The target was an ester cyclase from Chloroflexota.

Target sequence: MRRGDFNKKNVDALGDFLAEDIVDHNPPPNVEPGIAGIKVMFREFFAAFPDMSVQVDDLIAEGDKVVMRVTTTGTHQGDFMGIAATGKKVSFGEIHILRIADGKMAEHWGVEDQMGMMQQLGVIPS

Starting nanobody, numbered sequentially like the target: QVQLVESGGGLVQAGGSLRLSCTASGYFHLFNRLAWYRQAPGKERELVAAIKYSGTTNYADSVKGRFTISRDNTKNTVSLQMDSLKPEDTAVYYCNAALPVWGGFGAYEFWGQGTQVTVSS

The predicted pose of the binder on its target:
């Protein structure tokens, strides 16, 4: 089973996989540095998209880096970035680069198709 | 891509020993956790032993004192030394490796194809 634990949304278990002082190079605005900010971010996202699912489409590793290309799906059922629940379904791509140190994520770079997601939510024009 | 290759299974008499080995292609140093699971016919797959990157180990109660998990970062292998084997240890044994991934969901897990261990009385 490659994906069961990946999609369980257990924010409190993040310390097993993220360094305490992880550096996120592409943080959302107003996020506290380190693991604490990442926990808040994921709690907010899971609250807005309770059925969120992530499919890993590619996984590439070289040296101390892992690159993952994923498709994230969900239904917008809670407040998200000031947008009240729309009930709309989204499917969007993301690419993440991780530096791994001592078996934990030490750094993160990430991009998401935010325009595609917002178009699917109906909050910007297609 | 990451592949796990198991070896060392077979038939052994009760009280005997076997050593299972698992080699990971190319990405061994990235894994947060390496583990052995087993599955007997008609039963759920169960954790046997795990070893974290730090060297911390965890064992199922049924194998404590008889089995030893170890990791060799120079050979990119994880091993399970199984001593004092019992017929109840008969199962397919699977190598498992966990890679930390972004998303707050845990780790991405890789599984070997399994190796049969049969312990005769």
């Amino acid at each position: 089973m490659r994906r069961g634990d990946f999609n369980k949304k257990n924010v409190d278990a993040l310390g097993d996989f993220l360094a305490e002082d992880i550096v996120d190079h592409n943080p959302p605005p107003n996020v506290e540095p380190g693991i604490a900010g990442i926990k808040v971010m994921f709690r907010e996202f899971f609250a807005a998209f309770p059925d969120m699912s992530v499919q890993v489409d590619d996984l590439i590793a070289e040296g101390d880096k892992v690159v993952m290309r994923v498709t994230t799906t969900g239904t917008h059922q809670g407040d998200f970035m000031g947008i009240a629940a729309t009930g709309k379904k989204v499917s969007f791509g993301e690419i993440h680069i991780l530096r791994i140190a001592d078996g934990k994520m030490a750094e993160h770079w990430g991009v998401e198709d935010q325009m595609g997601m917002m178009q699917q939510l109906g909050v910007i024009p297609s | 891509q990451v592949q796990l290759v198991e070896s060392g299974g077979g038939l052994v008499q009760a009280g005997g020993s076997l050593r299972l080995s698992c080699t990971a292609s190319g990405y061994f140093h990235l894994f947060n956790r390496l583990a052995w699971y087993r599955q007997a016919p008609g039963k759920e797959r169960e954790l046997v032993a795990a070893i974290k990157y730090s060297g911390t180990t965890n064992y199922a109660d049924s194998v404590k004192g008889r089995f030893t998990i170890s990791r060799d970062n120079t050979k990119n292998t994880v091993s399970l030394q199984m001593d004092s084997l019992k017929p109840e240890d008969t199962a397919v044994y699977y190598c498992n490796a966990a890679l930390p991934v972004w998303g707050g969901f845990g780790a991405y897990e890789f599984w070997g194809q399994g190796t049969q261990v049969t312990v005769s009385s």

All structures and binding effects here were computed rather than measured, and they may be mistaken.

The first step combined p.Tyr27Trp, p.Val101Ile and p.Gly106Asp in the binder. In CDR1, Tyr27 had packed against target Ala61 and hydrogen-bonded to its backbone. In CDR3, Val101 had touched target Phe6 and Met68, while Gly106 made little contact. For binding, the combination was predicted to be beneficial, and it became the baseline. Trp27 lost the hydrogen bond but covered target Leu59, Ile60 and Ala61, Ile101 kept Met68, and Asp106 only grazed the target. The broader ring plausibly suited that hydrophobic strand, although no mutation was tested alone.

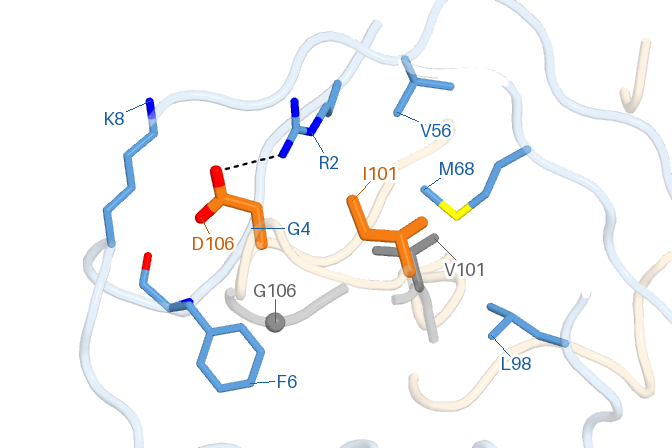
Mutations p.Val101Ile and p.Gly106Asp near target Phe6, Lys8 and Met68, with old side chains gray, new ones orange and target residues blue. Each close-up shows one of several predicted models, with close polar atoms joined by dashes; the description keeps to bonds found in a majority of the models.

Next came p.His29Asn, p.Ile101Thr and p.Tyr108Glu. His29 had hydrogen-bonded to the backbone of target Gly63, Ile101 had touched Met68, and Tyr108 had lain against Arg2, Val56 and Leu59. With these mutations, the binder was expected to bind less tightly, and the baseline stood. Asn29 lost the hydrogen bond, while Thr101 and Glu108 brought polar groups against target Val56 and its hydrophobic neighbors, probably a poor match.

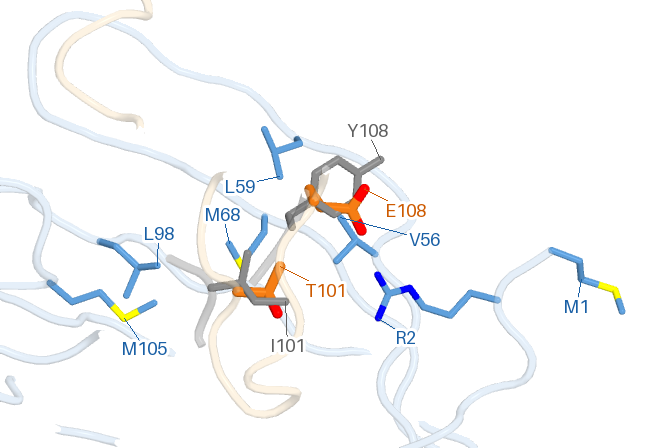
Mutations p.Tyr108Glu and p.Ile101Thr near target Val56, Leu59 and Met68.

Mutation p.Pro100Arg replaced a CDR3 proline nestled against target Phe17, Ile100 and Met105. The predicted change in binding was a decrease, so it was discarded. Arginine kept only Phe17, and a new salt bridge between binder Glu109 and target Arg2 did not compensate. A compact, nonpolar ring apparently fitted here better than a long, charged chain.

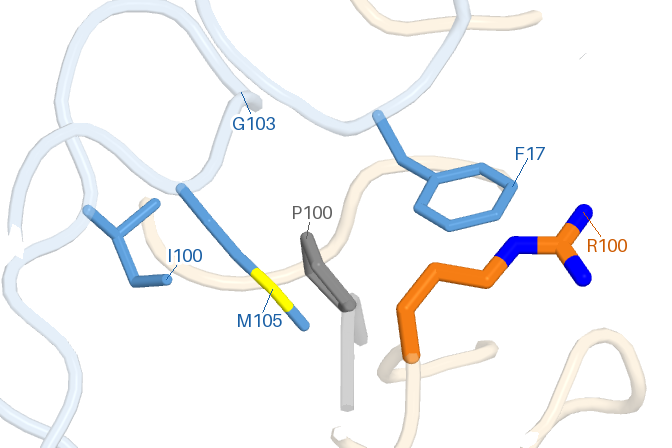
Mutation p.Pro100Arg near target Phe17, Ile100 and Met105.

The following step paired p.Tyr53Lys with p.Leu99Thr. Tyr53, in CDR2, had rested on target Asp102 and Gly103, and Leu99, in CDR3, on Leu59 and Val66. The pair was predicted to be very harmful to binding and was dropped. Lys53 touched Asp102 without a salt bridge, and Thr99 hardly reached Leu59. Losing the leucine's hydrophobic packing was a likely cost, though the lysine may have contributed.

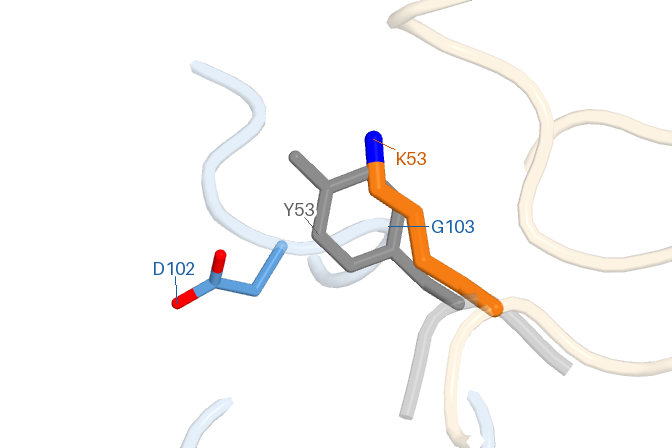
Mutation p.Tyr53Lys beside target Asp102 and Gly103.

Mutations p.Ile101Val and p.Asp106Ser altered one residue that touched target Met68 and another that skimmed Phe6 and Lys8. The binder was expected to bind about as tightly as before, and the baseline was retained. Val101 still reached Met68, and Ser106 remained peripheral. This suggested that Trp27 had supplied most of the first step's gain.

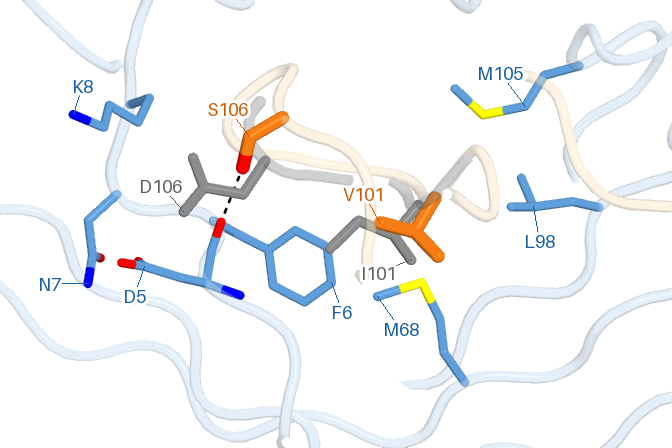
Mutations p.Ile101Val and p.Asp106Ser near target Phe6, Lys8 and Met68.

Another step introduced p.Asn32Asp, p.Phe105Pro and p.Tyr108Leu. Asn32, in CDR1, had hydrogen-bonded to the backbone of target Asp16 and Gly103. Phe105 had contacted target Phe6, Lys9, Val11, Phe42 and Phe46, and Tyr108 had touched Arg2, Val56 and Leu59. Computed binding decreased, and the mutations were set aside. The binder shifted on the target, Asp32 exchanged its hydrogen bonds for a salt bridge with target Lys104, Pro105 made little contact, and Leu108 lost Arg2. Both the missing hydrogen bonds and the lost aromatic packing could have mattered.

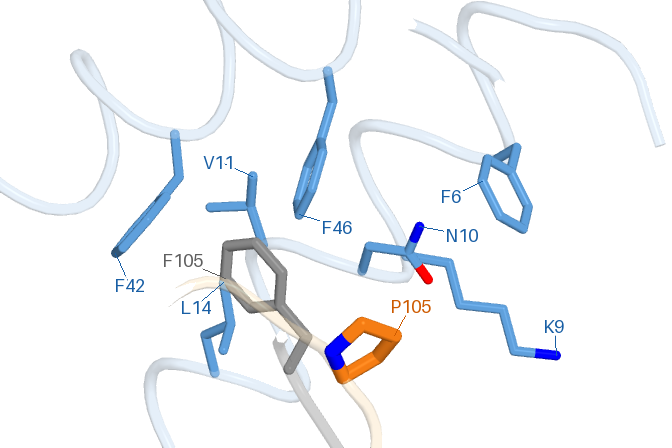
Mutation p.Phe105Pro near target Phe6, Phe42 and Phe46.

Mutation p.Trp102Tyr changed the CDR3 residue lodged among target Ile38, Met41, Phe42, His96, Leu98 and His108. For binding, it was predicted to be harmful, so tryptophan stayed. Tyrosine kept much of this site and added Met105, but lost the helix residues Ile38 and Met41. A single ring seemed too small to span the pocket.

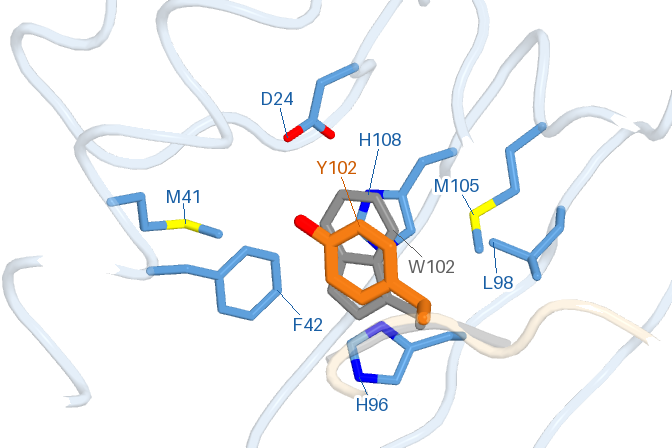
Mutation p.Trp102Tyr among target Met41, Phe42, His96, Leu98 and His108.

Mutation p.Gly104Pro altered a CDR3 glycine that had no stable contact with the target. With it, the binder was expected to bind more tightly, and this design became the baseline. Proline packed against target Phe46. It offered nonpolar surface to an aromatic ring and, by restricting the backbone, may also have steadied the loop.

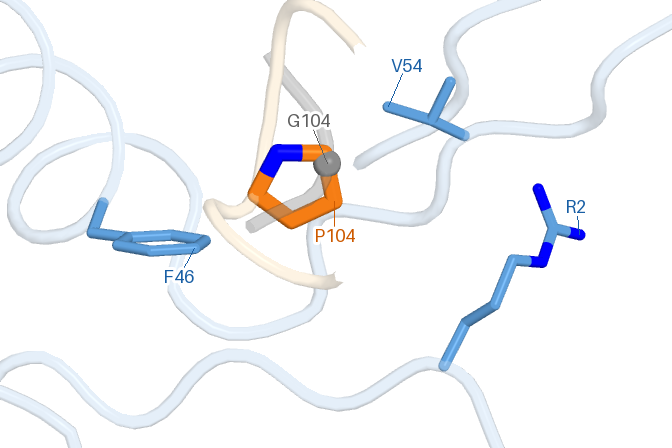
Mutation p.Gly104Pro beside target Phe46.

The next step joined p.Phe31Ile, p.Pro100Thr and p.Phe110Tyr. Phe31 and Phe110 had only brushed target Gly103 and Leu59, respectively, whereas Pro100 had packed against Phe17, Ile100 and Met105. Predicted binding fell sharply, and the baseline held. Ile31 and Tyr110 made no lasting contact, and Thr100, like arginine earlier, kept only Phe17. Losing proline was again a plausible cause, although the phenylalanines might have supported the binder's loops.

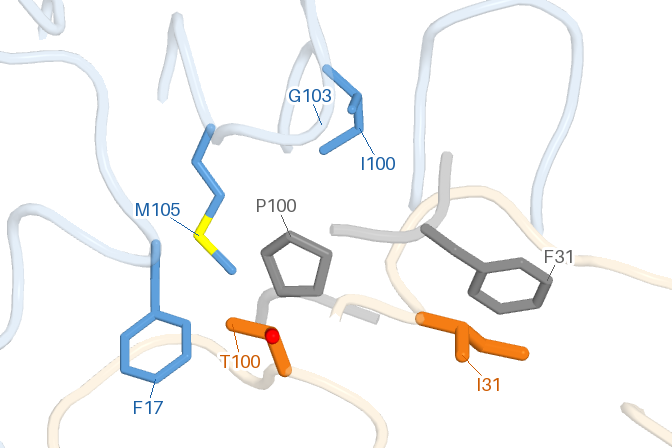
Mutations p.Pro100Thr and p.Phe31Ile near target Phe17, Ile100, Gly103 and Met105.

Mutations p.Leu30Ile and p.Pro104Lys followed. Leu30, in CDR1, had touched target Asp64 and Ile100, and Pro104 had rested on Phe46. The pair was predicted to harm binding greatly and was not kept. Ile30 traded Asp64 for Val66. Lys104 left Phe46 for target Met52, Val54 and Thr72 and formed a salt bridge with Glu94, while binder Asn32 lost its hydrogen bond to target Gly103. The new charge pair apparently could not offset these rearrangements.

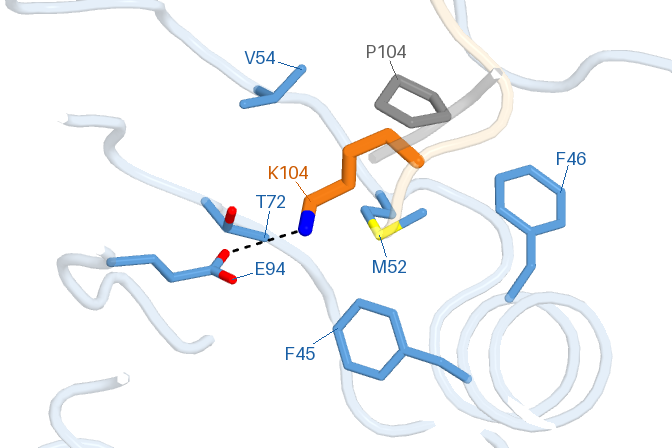
Mutation p.Pro104Lys near target Phe46, Met52, Val54 and Glu94.

A further step combined p.Tyr53Ala and p.Gly103Ser. Tyr53 had lain on the target loop at Asp102 and Gly103, and the binder's own Gly103 had grazed target Phe42. The binder was expected to bind more tightly, and both mutations entered the baseline. Ala53 kept Asp102, Ser103 lightly touched target Leu14 and Phe42, and binder Asn32 now packed against target Gly103. Removing the bulky ring may have let Asn32 settle closer, but these small contact changes did not clearly explain the gain.

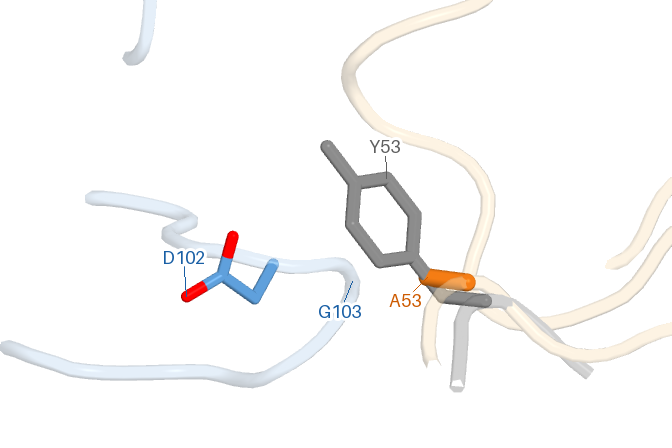
Mutation p.Tyr53Ala beside target Asp102 and Gly103.

Mutations p.Asn32Met and p.Trp102Asn were then tried together. Asn32 still held its backbone hydrogen bonds to the target, and Trp102 filled its pocket, now also touching target Asp24 and Met68 and hydrogen-bonding to His108. Computed binding dropped steeply, and both were rejected. The binder moved, Met32 had no stable contact, and Asn102 merely skimmed target Val54, Val56 and Met68. Methionine lacked the amide for hydrogen bonding, and asparagine was probably too small and polar for the pocket.

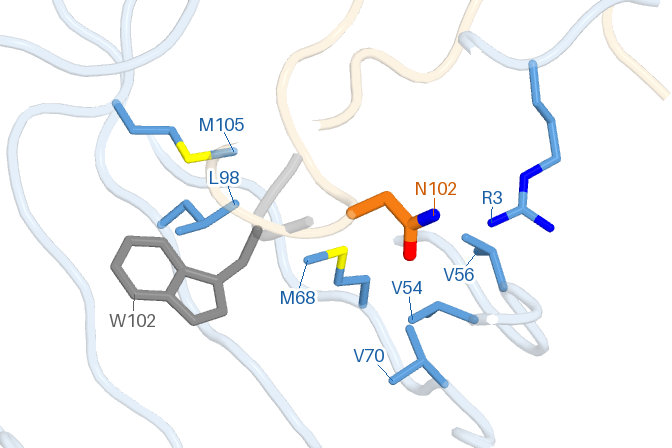
Mutation p.Trp102Asn near target Val54, Val56 and Met68.

Mutation p.Phe110Gly removed a CDR3 ring that had only slight contact with target Leu59. It was predicted to be harmful to binding, and phenylalanine remained. Gly110 made no steady contact, but so small a loss hardly explained the result. Glycine may instead have loosened the base of the loop.

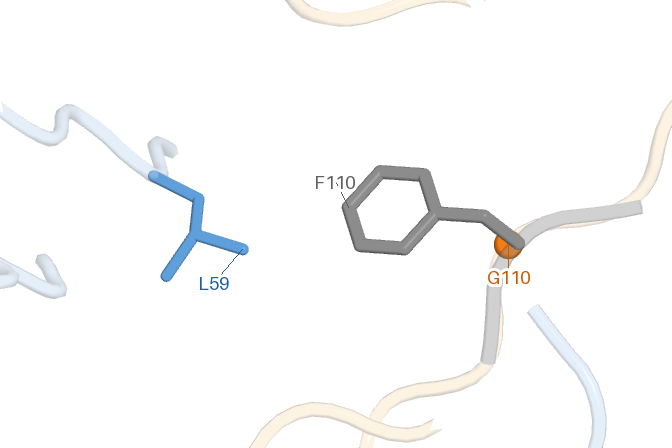
Mutation p.Phe110Gly near target Leu59.

Mutation p.Trp102His replaced the tryptophan that spanned the target pocket from Ile38 to His108. With histidine, the binder was expected to bind far less tightly, so the baseline was unchanged. His102 lost the pocket contacts and the hydrogen bond, only grazing target Val54, Val56 and Met105. Being smaller and more polar than tyrosine, it presumably replaced tryptophan even less well.

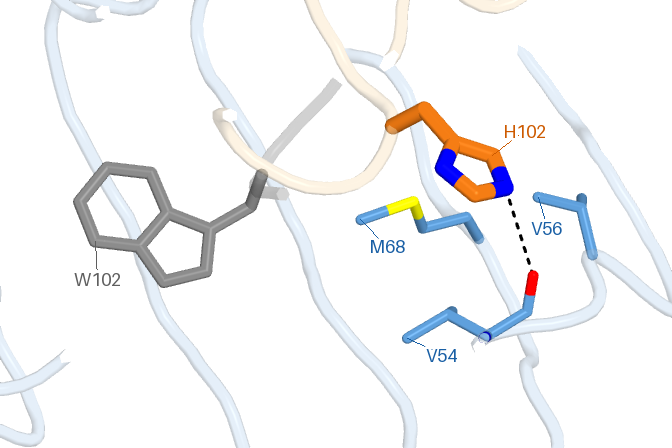
Mutation p.Trp102His near target Val54, Val56 and Met68, with the old binder overlaid on the new pose.

Mutations p.Trp27Tyr and p.Ile101Val restored two starting residues. Trp27 had covered target Leu59, Ile60 and Ala61, and Ile101 had touched Met68. The predicted change in binding was a decrease, and the reversions were declined. Tyr27 gained a hydrogen bond to the backbone of target Leu59 but lost Ile60, while Val101 kept Met68. Since valine had been tolerated earlier, the smaller ring at position 27 was the likelier cause.

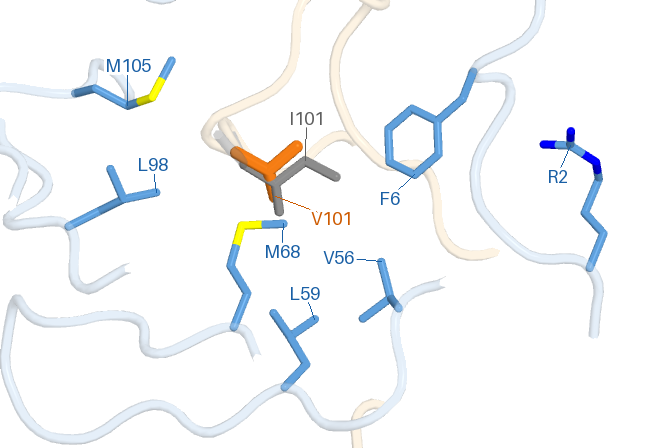
Mutation p.Ile101Val near target Val56, Met68 and Leu98.

The best design carried p.Tyr27Trp, p.Tyr53Ala, p.Val101Ile, p.Gly103Ser, p.Gly104Pro and p.Gly106Asp. It was predicted to bind far better than the starting nanobody, through a confidently modelled interface.

Final sequence: QVQLVESGGGLVQAGGSLRLSCTASGWFHLFNRLAWYRQAPGKERELVAAIKASGTTNYADSVKGRFTISRDNTKNTVSLQMDSLKPEDTAVYYCNAALPIWSPFDAYEFWGQGTQVTVSS

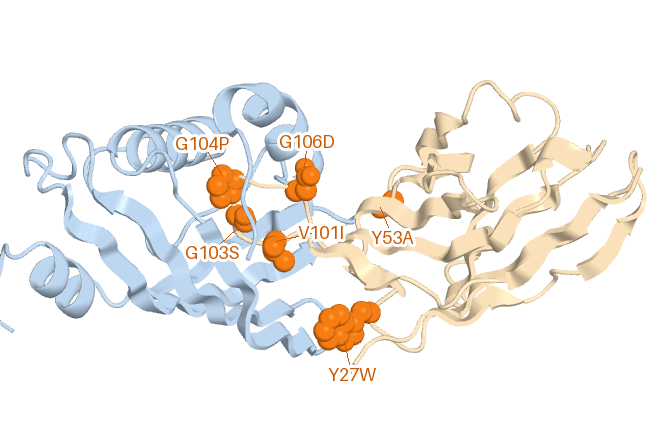
The final complex, with the target pale blue, the binder pale orange and side chains that differ from the start as orange spheres.

Overall, the predictions favored nonpolar packing centered on CDR3. The clearest preferences were for Trp102 in the pocket lined by target Ile38, Met41, Phe42 and His108, Pro100 against target Phe17, Ile100 and Met105, Pro104 against target Phe46, and Phe110 despite its scant contact. Combined mutations gave less direct support for Trp27 and Leu99 along the target strand at Leu59, isoleucine or valine at 101, aromatic rings at 105 and 108, hydrogen bonding from His29 and Asn32, and small Ala53 paired with Ser103. The predictions disfavored shrinking Trp102, placing polar or charged side chains on the hydrophobic patches, and giving up packing or backbone hydrogen bonds for salt bridges.